# Substitutions in a nanobody against a YafQ family toxin

The target is a bacterial YafQ family toxin from a type II toxin-antitoxin system.

Target sequence: MYKIKILKGYKKQYKKLSVDNQMLVDNIVQKLANNERLEEKYQDHKLKGEYKDFRECHIKPDLLLVYQKQENLLILTCVSVGSHSDLFG

Starting nanobody, numbered sequentially along the chain: QWQLVESGGGLVQAGGSLRLSCTASGFTLGDFHMAWYRQTAGNEREWVAFIRKDGSAYYAKSVKGRFTISRDNAKNTVYLQMNSLKPEDTAVYYCATREIRGDTYDIGHWGQGTPVTVSS

Co-folded model of the target and the binder:
């Protein structure tokens, strides 16, 4: 469905995650790449300001995924992943 | 074309054992970390076991001590040995690749799944 692309920051952050968290993240990324609707508990939403072209979802309360979908190109870009402090702190 | 084919599922009595196989074609399985997942109707797919390229294995708490993941790169195959099976292990079992290469992501390769039913 969507081709998955990753940024270097995402790759670095992903490698630091526990195996359990990596598996959870991968499942959500796969759902997004297949254009599947995320359940409400993941709180998927657009970011504001300078990040307005990106979306964020909550895989766990303190495990966030920041991504971008370019529908016209069918590209899903994984931008960053980690805790609130890892991403924004 | 890249394919993963799961096999070895079936009906088994509680306490029994099954061995699942996942054979890759179109790519070298040894270049990837690999995982087994399972899914019951109406639920999200959950991870079961994970094996790195170097052979290091990890398990979900619900199966630790009962399931063993292994790989045979010469046969381009990953295995899941399932012992002491319980009715709650009833699911469709899937294998998948788990490697990030360069600026692309190779987690989208899944098999069609193999159903496992554990009767009480």
């Amino acid at each position: 469905m969507y081709k998955i692309k990753i940024l270097k920051g995402y790759k670095k952050q992903y490698k630091k995650l526990s195996v359990d968290n990596q598996m959870l993240v991968d499942n959500i990324v796969q759902k997004l790449a297949n254009n599947e609707r995320l359940e409400e508990k993941y709180q998927d939403h657009k970011l504001k300001g300078e990040y307005k072209d990106f979306r964020e979802c909550h895989i766990k309360p303190d495990l966030l995924l920041v991504y971008q979908k370019q529908e016209n190109l069918l590209i899903l870009t994984c931008v960053s992943v980690g805790s609130h402090s890892d991403l924004f702190g | 074309q890249w394919q993963l084919v799961e096999s070895g599922g079936g009906l088994v009595q509680a306490g029994g054992s099954l061995r699942l196989s996942c054979t890759a074609s179109g790519f070298t399985l040894g270049d990837f970390h690999m995982a087994w997942y399972r899914q019951t109707a109406g639920n999200e797919r959950e991870w079961v076991a994970f094996i790195r390229k170097d052979g290091s294995a990890y398990y979900a708490k619900s199966v630790k001590g009962r399931f063993t993941i292994s790989r045979d790169n010469a046969k381009n195959t990953v295995y899941l040995q399932m012992n002491s099976l319980k009715p709650e292990d009833t699911a469709v079992y899937y294998c998948a690749t788990r490697e990030i290469r360069g600026d692309t992501y190779d987690i989208g390769h899944w098999g069609q799944g193999t159903p496992v039913t554990v009767s009480s």

All structures and outcomes here are computed predictions, with no experimental test behind them.

## Ile100Phe and Tyr105Glu

This variant's predicted interaction loses strength against the starting design. In the nanobody's CDR3 loop, Ile100 originally rests on target Ile6, Lys11 and Tyr14. Tyr105 sits among target Ile4, Ile6, Tyr10, Val29 and Cys78 and hydrogen-bonds to Tyr10 and Asp26.

The variant cannot be placed reliably on the target. Glutamate may suit this greasy patch beside an aspartate poorly, but the two effects cannot be separated. The starting sequence remains the working design.

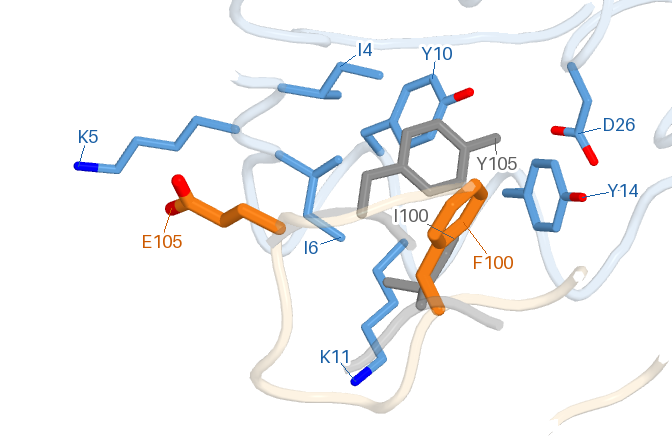
Tyr105Glu and Ile100Phe laid onto the earlier pose, with old side chains gray, new ones orange and target residues, including Ile6, Tyr14 and Asp26, blue. Only one of the repeated predictions is pictured each time, with dashes for its possible hydrogen bonds; the discussion ignores those that don't recur across predictions.

## Ile107Leu

With Ile107Leu, binding is expected to stay about level with the working design. This CDR3 side chain keeps touching target Asp26 and trades Val29 for Gln30. Isoleucine and leucine are nonpolar and equal in size, which may explain the even exchange. The substitution is not adopted.

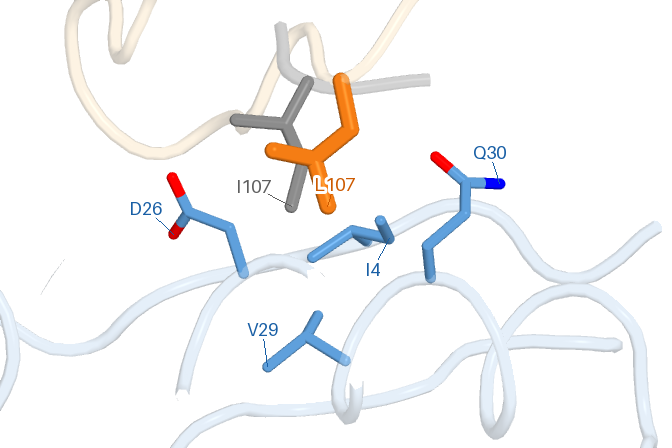
Ile107Leu beside target Ile4, Asp26, Val29 and Gln30.

## Glu99Arg

The Glu99Arg substitution is predicted to help binding. Neither side chain at this CDR3 position makes a lasting contact with the toxin. Elsewhere, nanobody Glu44 gains contact with target Glu39, while nanobody Ile100 loses target Ile6. These shifts do not explain the gain, but Arg99 joins the working design.

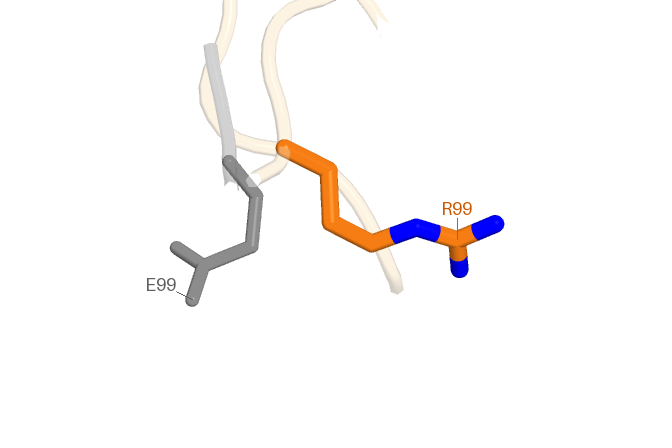
Glu99Arg, with no target residue near enough to draw.

## Phe50Glu and Ile107Leu

Compared with the working design, this variant's predicted binding is far worse. Phe50, in CDR2, had covered target Val19 and Met23, while Ile107 lay against target Ile4, Asp26, Val29 and Gln30. No dependable complex emerges afterward.

Since Ile107Leu alone was about neutral earlier, the likelier cause is the charge Glu50 brings to a hydrophobic surface. Both substitutions are dropped.

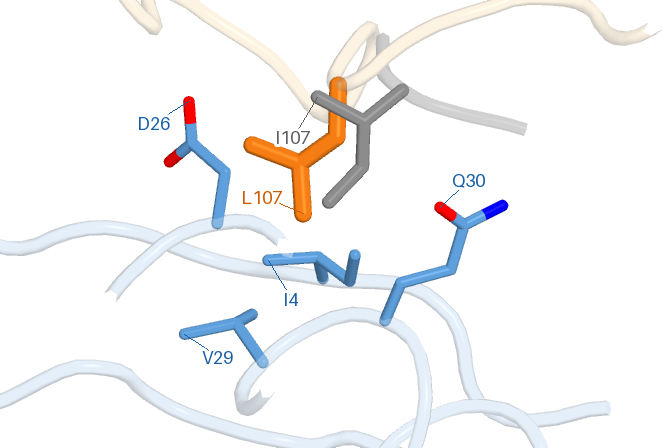
The Ile107Leu half of the pair, with target Ile4, Asp26, Val29 and Gln30.

## Arg98Lys and Ile107Leu

For this variant, the computed strength of binding grows. Lys98 in CDR3 preserves arginine's salt bridge to target Asp26 and its contact with Met23, and Leu107 touches the same four residues as isoleucine. Nearby, nanobody Tyr105 gains a backbone hydrogen bond with target Ile4 and switches another hydrogen bond from target Tyr10 to Tyr14.

The pair may let the loop settle more snugly against the target strand carrying Ile4. Both substitutions are carried forward.

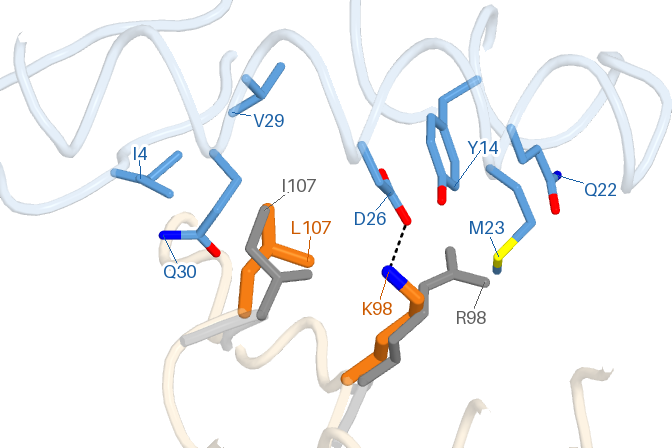
Arg98Lys and Ile107Leu among target Ile4, Tyr14, Met23, Asp26 and Gln30.

## Phe50Leu and Tyr105Ile

Modelled binding strength seems level with the working design. Leu50 touches target Met23, as phenylalanine did. Ile105 keeps the backbone bond to target Ile4 and the packing against Ile4 and Ile6, but gives up tyrosine's hydrogen bonds to target Tyr14 and Asp26. Nanobody Lys98 now bonds to Tyr14 instead.

Neither aromatic ring appears essential, though opposing effects could be cancelling. The working design is unchanged.

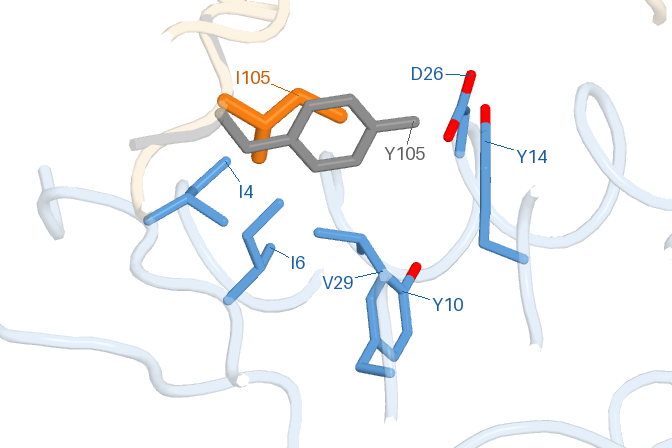
Tyr105Ile near target Ile4, Ile6, Tyr14 and Asp26.

## Lys98Phe

The predicted interaction loses a great deal of strength with Lys98Phe. Lysine had paired with target Asp26 and leaned on Met23, whereas the variant has no trustworthy bound position. Phenylalanine cannot form a salt bridge, so the lost charge, perhaps compounded by a bulky ring, is a plausible cause. Lys98 stays.

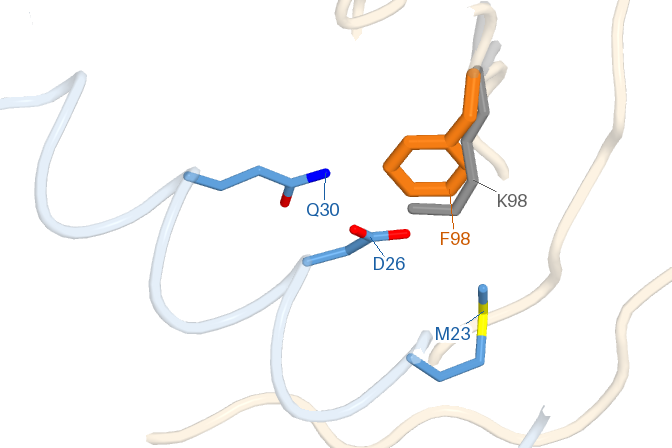
Lys98Phe with target Met23, Asp26 and Gln30.

## Tyr105Leu

With Tyr105Leu, binding is expected to increase over the working design. Leucine retains the backbone bond to target Ile4 and nestles against Ile4 and Ile6. Tyrosine's bonds to target Tyr14 and Asp26 disappear, but nanobody Lys98 picks up Tyr14, and nanobody Thr104 hydrogen-bonds to target Lys5.

A compact hydrophobe seems sufficient here. Isoleucine made similar contacts without a gain, which could reflect its different branching or the accompanying Phe50Leu. Leu105 is kept.

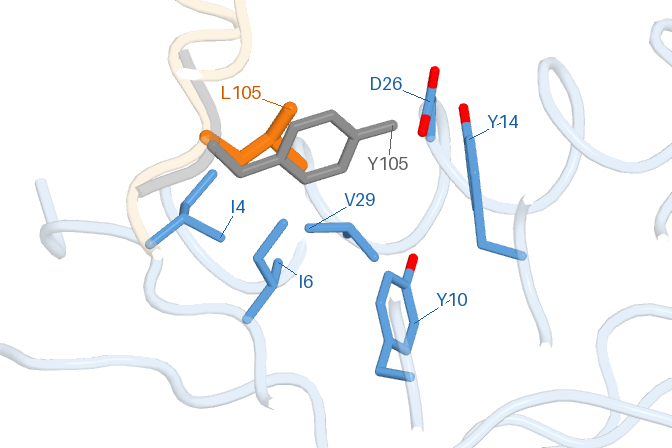
Tyr105Leu alongside target Ile4, Ile6, Tyr14 and Asp26.

## Arg52His, Asp103Tyr and Leu107Asn

These substitutions are predicted to hurt binding severely. Beforehand, Arg52 in CDR2 only grazes target Val19 and Gln22. Asp103 in CDR3 makes a salt bridge to target Lys5 and a backbone bond to Ile6, and Leu107 contacts target Ile4, Asp26, Val29 and Gln30.

The variant's placement is uncertain. Removing a charge pair and making a packing residue polar could both contribute. None of the three is retained.

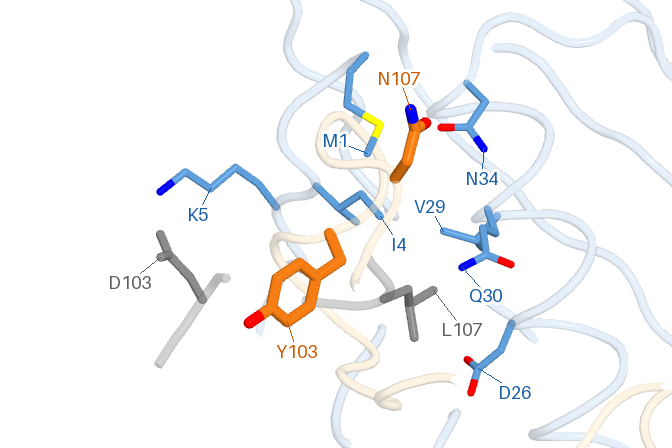
Asp103Tyr and Leu107Asn laid onto the earlier pose, near target Ile4, Lys5, Val29 and Gln30.

## Leu105Tyr and Leu107Arg

Set against the working design, this variant is predicted to bind far more weakly. Both leucines had touched target Ile4, and without them no convincing complex forms. An earlier working design had Tyr105 and a well-defined interface, differing from this variant only at 107. That points to Arg107, probably too long and charged for leucine's niche. Both leucines stay.

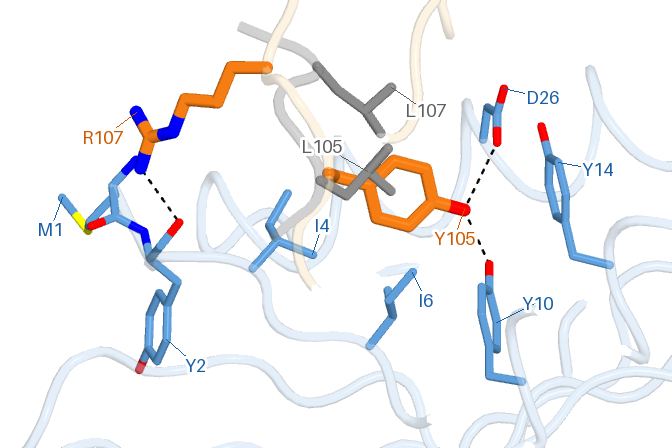
Leu105Tyr and Leu107Arg with target Ile4, Ile6, Tyr14 and Asp26.

## Tyr58Asp, Gly102Tyr and Asp103Glu

For this variant, predicted binding strength shrinks sharply. Asp58 in CDR2 still meets target Val19, as tyrosine did. In CDR3, Tyr102 loses glycine's backbone hydrogen bond to target Lys11, and Glu103 keeps the backbone bond to target Ile6 but loses the salt bridge to Lys5.

Nanobody Thr104, Leu105 and Leu107 also shed contacts, suggesting that the loop fits less well overall. No single substitution can be blamed, and all are discarded.

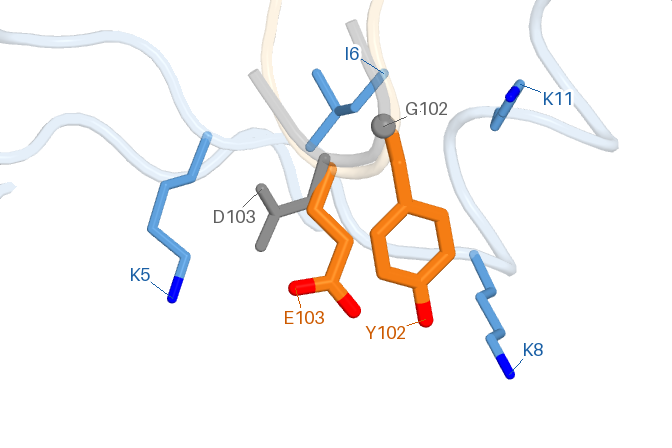
Gly102Tyr and Asp103Glu beside target Lys5, Ile6, Lys8 and Lys11.

## Gly30Ser, Thr104Tyr and Gly108Asp

Computed binding strength seems higher than for the working design. Where Thr104 hydrogen-bonded to target Lys5, tyrosine lies across Lys3, Ile4 and Lys5. Lysine's long hydrocarbon stem can make a good surface for an aromatic ring. Meanwhile, nanobody Asp103 moves its salt bridge from target Lys5 to Lys11.

Ser30 in CDR1 and Asp108 in CDR3 make no persistent contacts, although Gly108 had brushed target Gln30. The variant does not isolate any one contribution, and all three go forward.

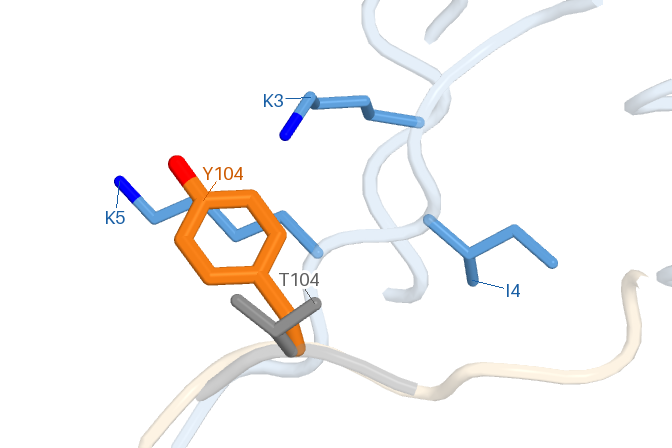
Thr104Tyr with target Lys3, Ile4 and Lys5.

## Arg52Tyr, Tyr58Met and Leu105Trp

This variant's modelled interaction is much weaker than the working design's. Previously, Arg52 skimmed target Val19 and Gln22, Tyr58 rested on Val19, and Leu105 fitted against target Ile4 and Ile6. The new contacts cannot be assigned with confidence. Tryptophan may be too large even for a site that accommodates tyrosine, but the CDR2 substitutions could also be responsible. The working design stands.

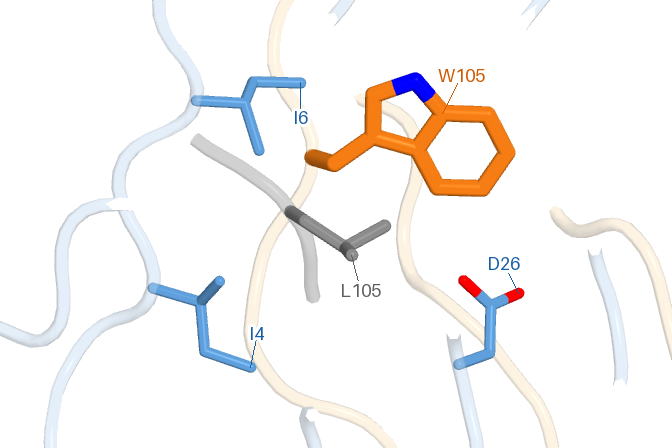
Leu105Trp laid onto the earlier pose, beside target Ile4, Ile6 and Asp26.

## Lys98Arg and Leu105Arg

With these two arginines, binding is expected to fall steeply. Arg98 keeps the salt bridge to target Asp26 but lacks lysine's hydrogen bond to Tyr14. Arg105 holds on to target Ile4, leaves Ile6 and forms its own salt bridge to Asp26. Elsewhere, nanobody Trp47 and Leu107 lose hydrogen bonds to target Asp20 and Gln30, respectively.

An extra salt bridge is no guarantee of improvement: crowding two arginines around one aspartate may disturb the surrounding fit. Neither is adopted.

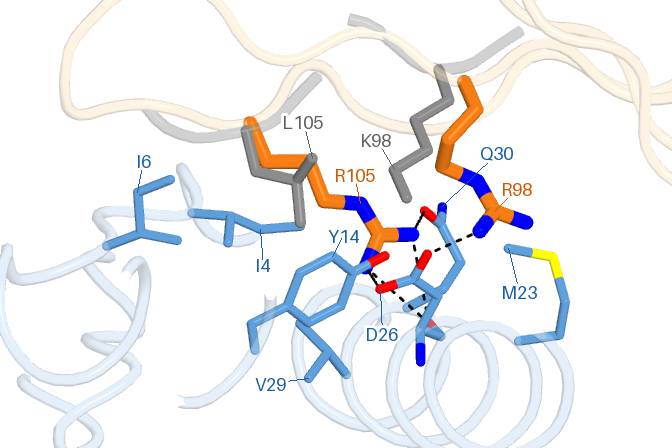
Lys98Arg and Leu105Arg among target Ile4, Ile6, Tyr14, Met23 and Asp26.

## Phe32Tyr, Ile100Phe and Asp106Glu

Together, these substitutions are predicted to help binding. Ile100 touched only target Ile6, whereas phenylalanine also reaches Tyr14. Nanobody positions 32 and 106 have no stable target contact before or after.

A ring bridging the target's strand and helix is a plausible explanation, though it is not tested alone. Its acceptance here suggests that Tyr105Glu was the liability in the first variant. All three enter the working design.

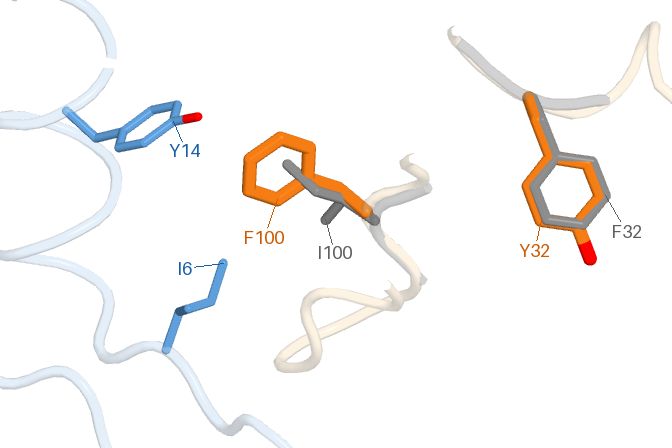
Ile100Phe and Phe32Tyr, shown with target Ile6 and Tyr14.

## Tyr104Thr

Judged against the working design, this reversion has far worse predicted binding. Tyrosine's broad contact with target Lys3, Ile4 and Lys5 gives way to glancing touches on Lys3, Ile4 and Ile6. Nanobody Lys98 also loses its bond to target Tyr14, and nanobody Leu107 its packing against target Gln30.

This single substitution isolates the value of Tyr104, whose ring may also steady the rest of the loop. Tyrosine stays.

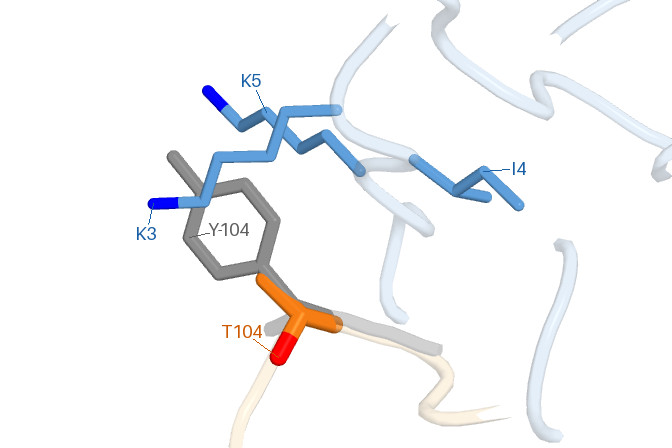
Tyr104Thr next to target Lys3, Ile4 and Lys5.

## The final design

The best design overall is the one produced by Phe32Tyr, Ile100Phe and Asp106Glu. It also carries Gly30Ser, Arg98Lys, Glu99Arg, Thr104Tyr, Tyr105Leu, Ile107Leu and Gly108Asp. It is predicted to bind far better than the starting nanobody, with a confidently modelled interface.

Final sequence: QWQLVESGGGLVQAGGSLRLSCTASGFTLSDYHMAWYRQTAGNEREWVAFIRKDGSAYYAKSVKGRFTISRDNAKNTVYLQMNSLKPEDTAVYYCATKRFRGDYLELDHWGQGTPVTVSS

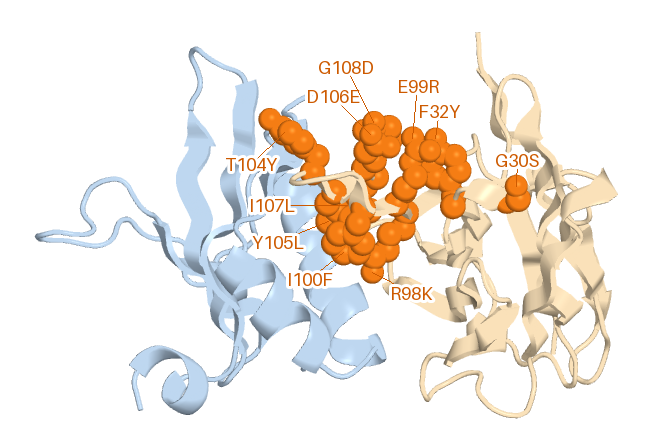
The final complex, with the target pale blue, the nanobody pale orange and side chains that differ from the start as orange spheres.

## What this target wants from a binder

The predictions favor a CDR3 that runs along the target's strand, with backbone hydrogen bonds from nanobody Asp103 to target Ile6 and from nanobody Leu105 to target Ile4. Between them, tyrosine at 104 covers target Lys3 through Lys5. Leucine is the preferred residue at 105, leucine or isoleucine suits 107, and phenylalanine fits at 100. At 98, lysine serves both target Asp26 and Tyr14. Arginine is favored over glutamate at 99, for reasons the contacts leave open.

Outside CDR3, nanobody Trp47, Phe50 and Tyr58 cover the target helix at Val19, Asp20 and Met23. Framework Glu44 pairs with target Lys31, Arg45 bonds to target Asn27, and Trp110 rests on target Gln30, although no framework position is varied here.

The predictions disfavor replacing Lys98 with phenylalanine or shrinking Tyr104 to threonine. Less directly, the combined variants argue against charge at 50 or 105, polar or charged side chains at 107, and changes to Gly102 and Asp103 where the loop meets the strand.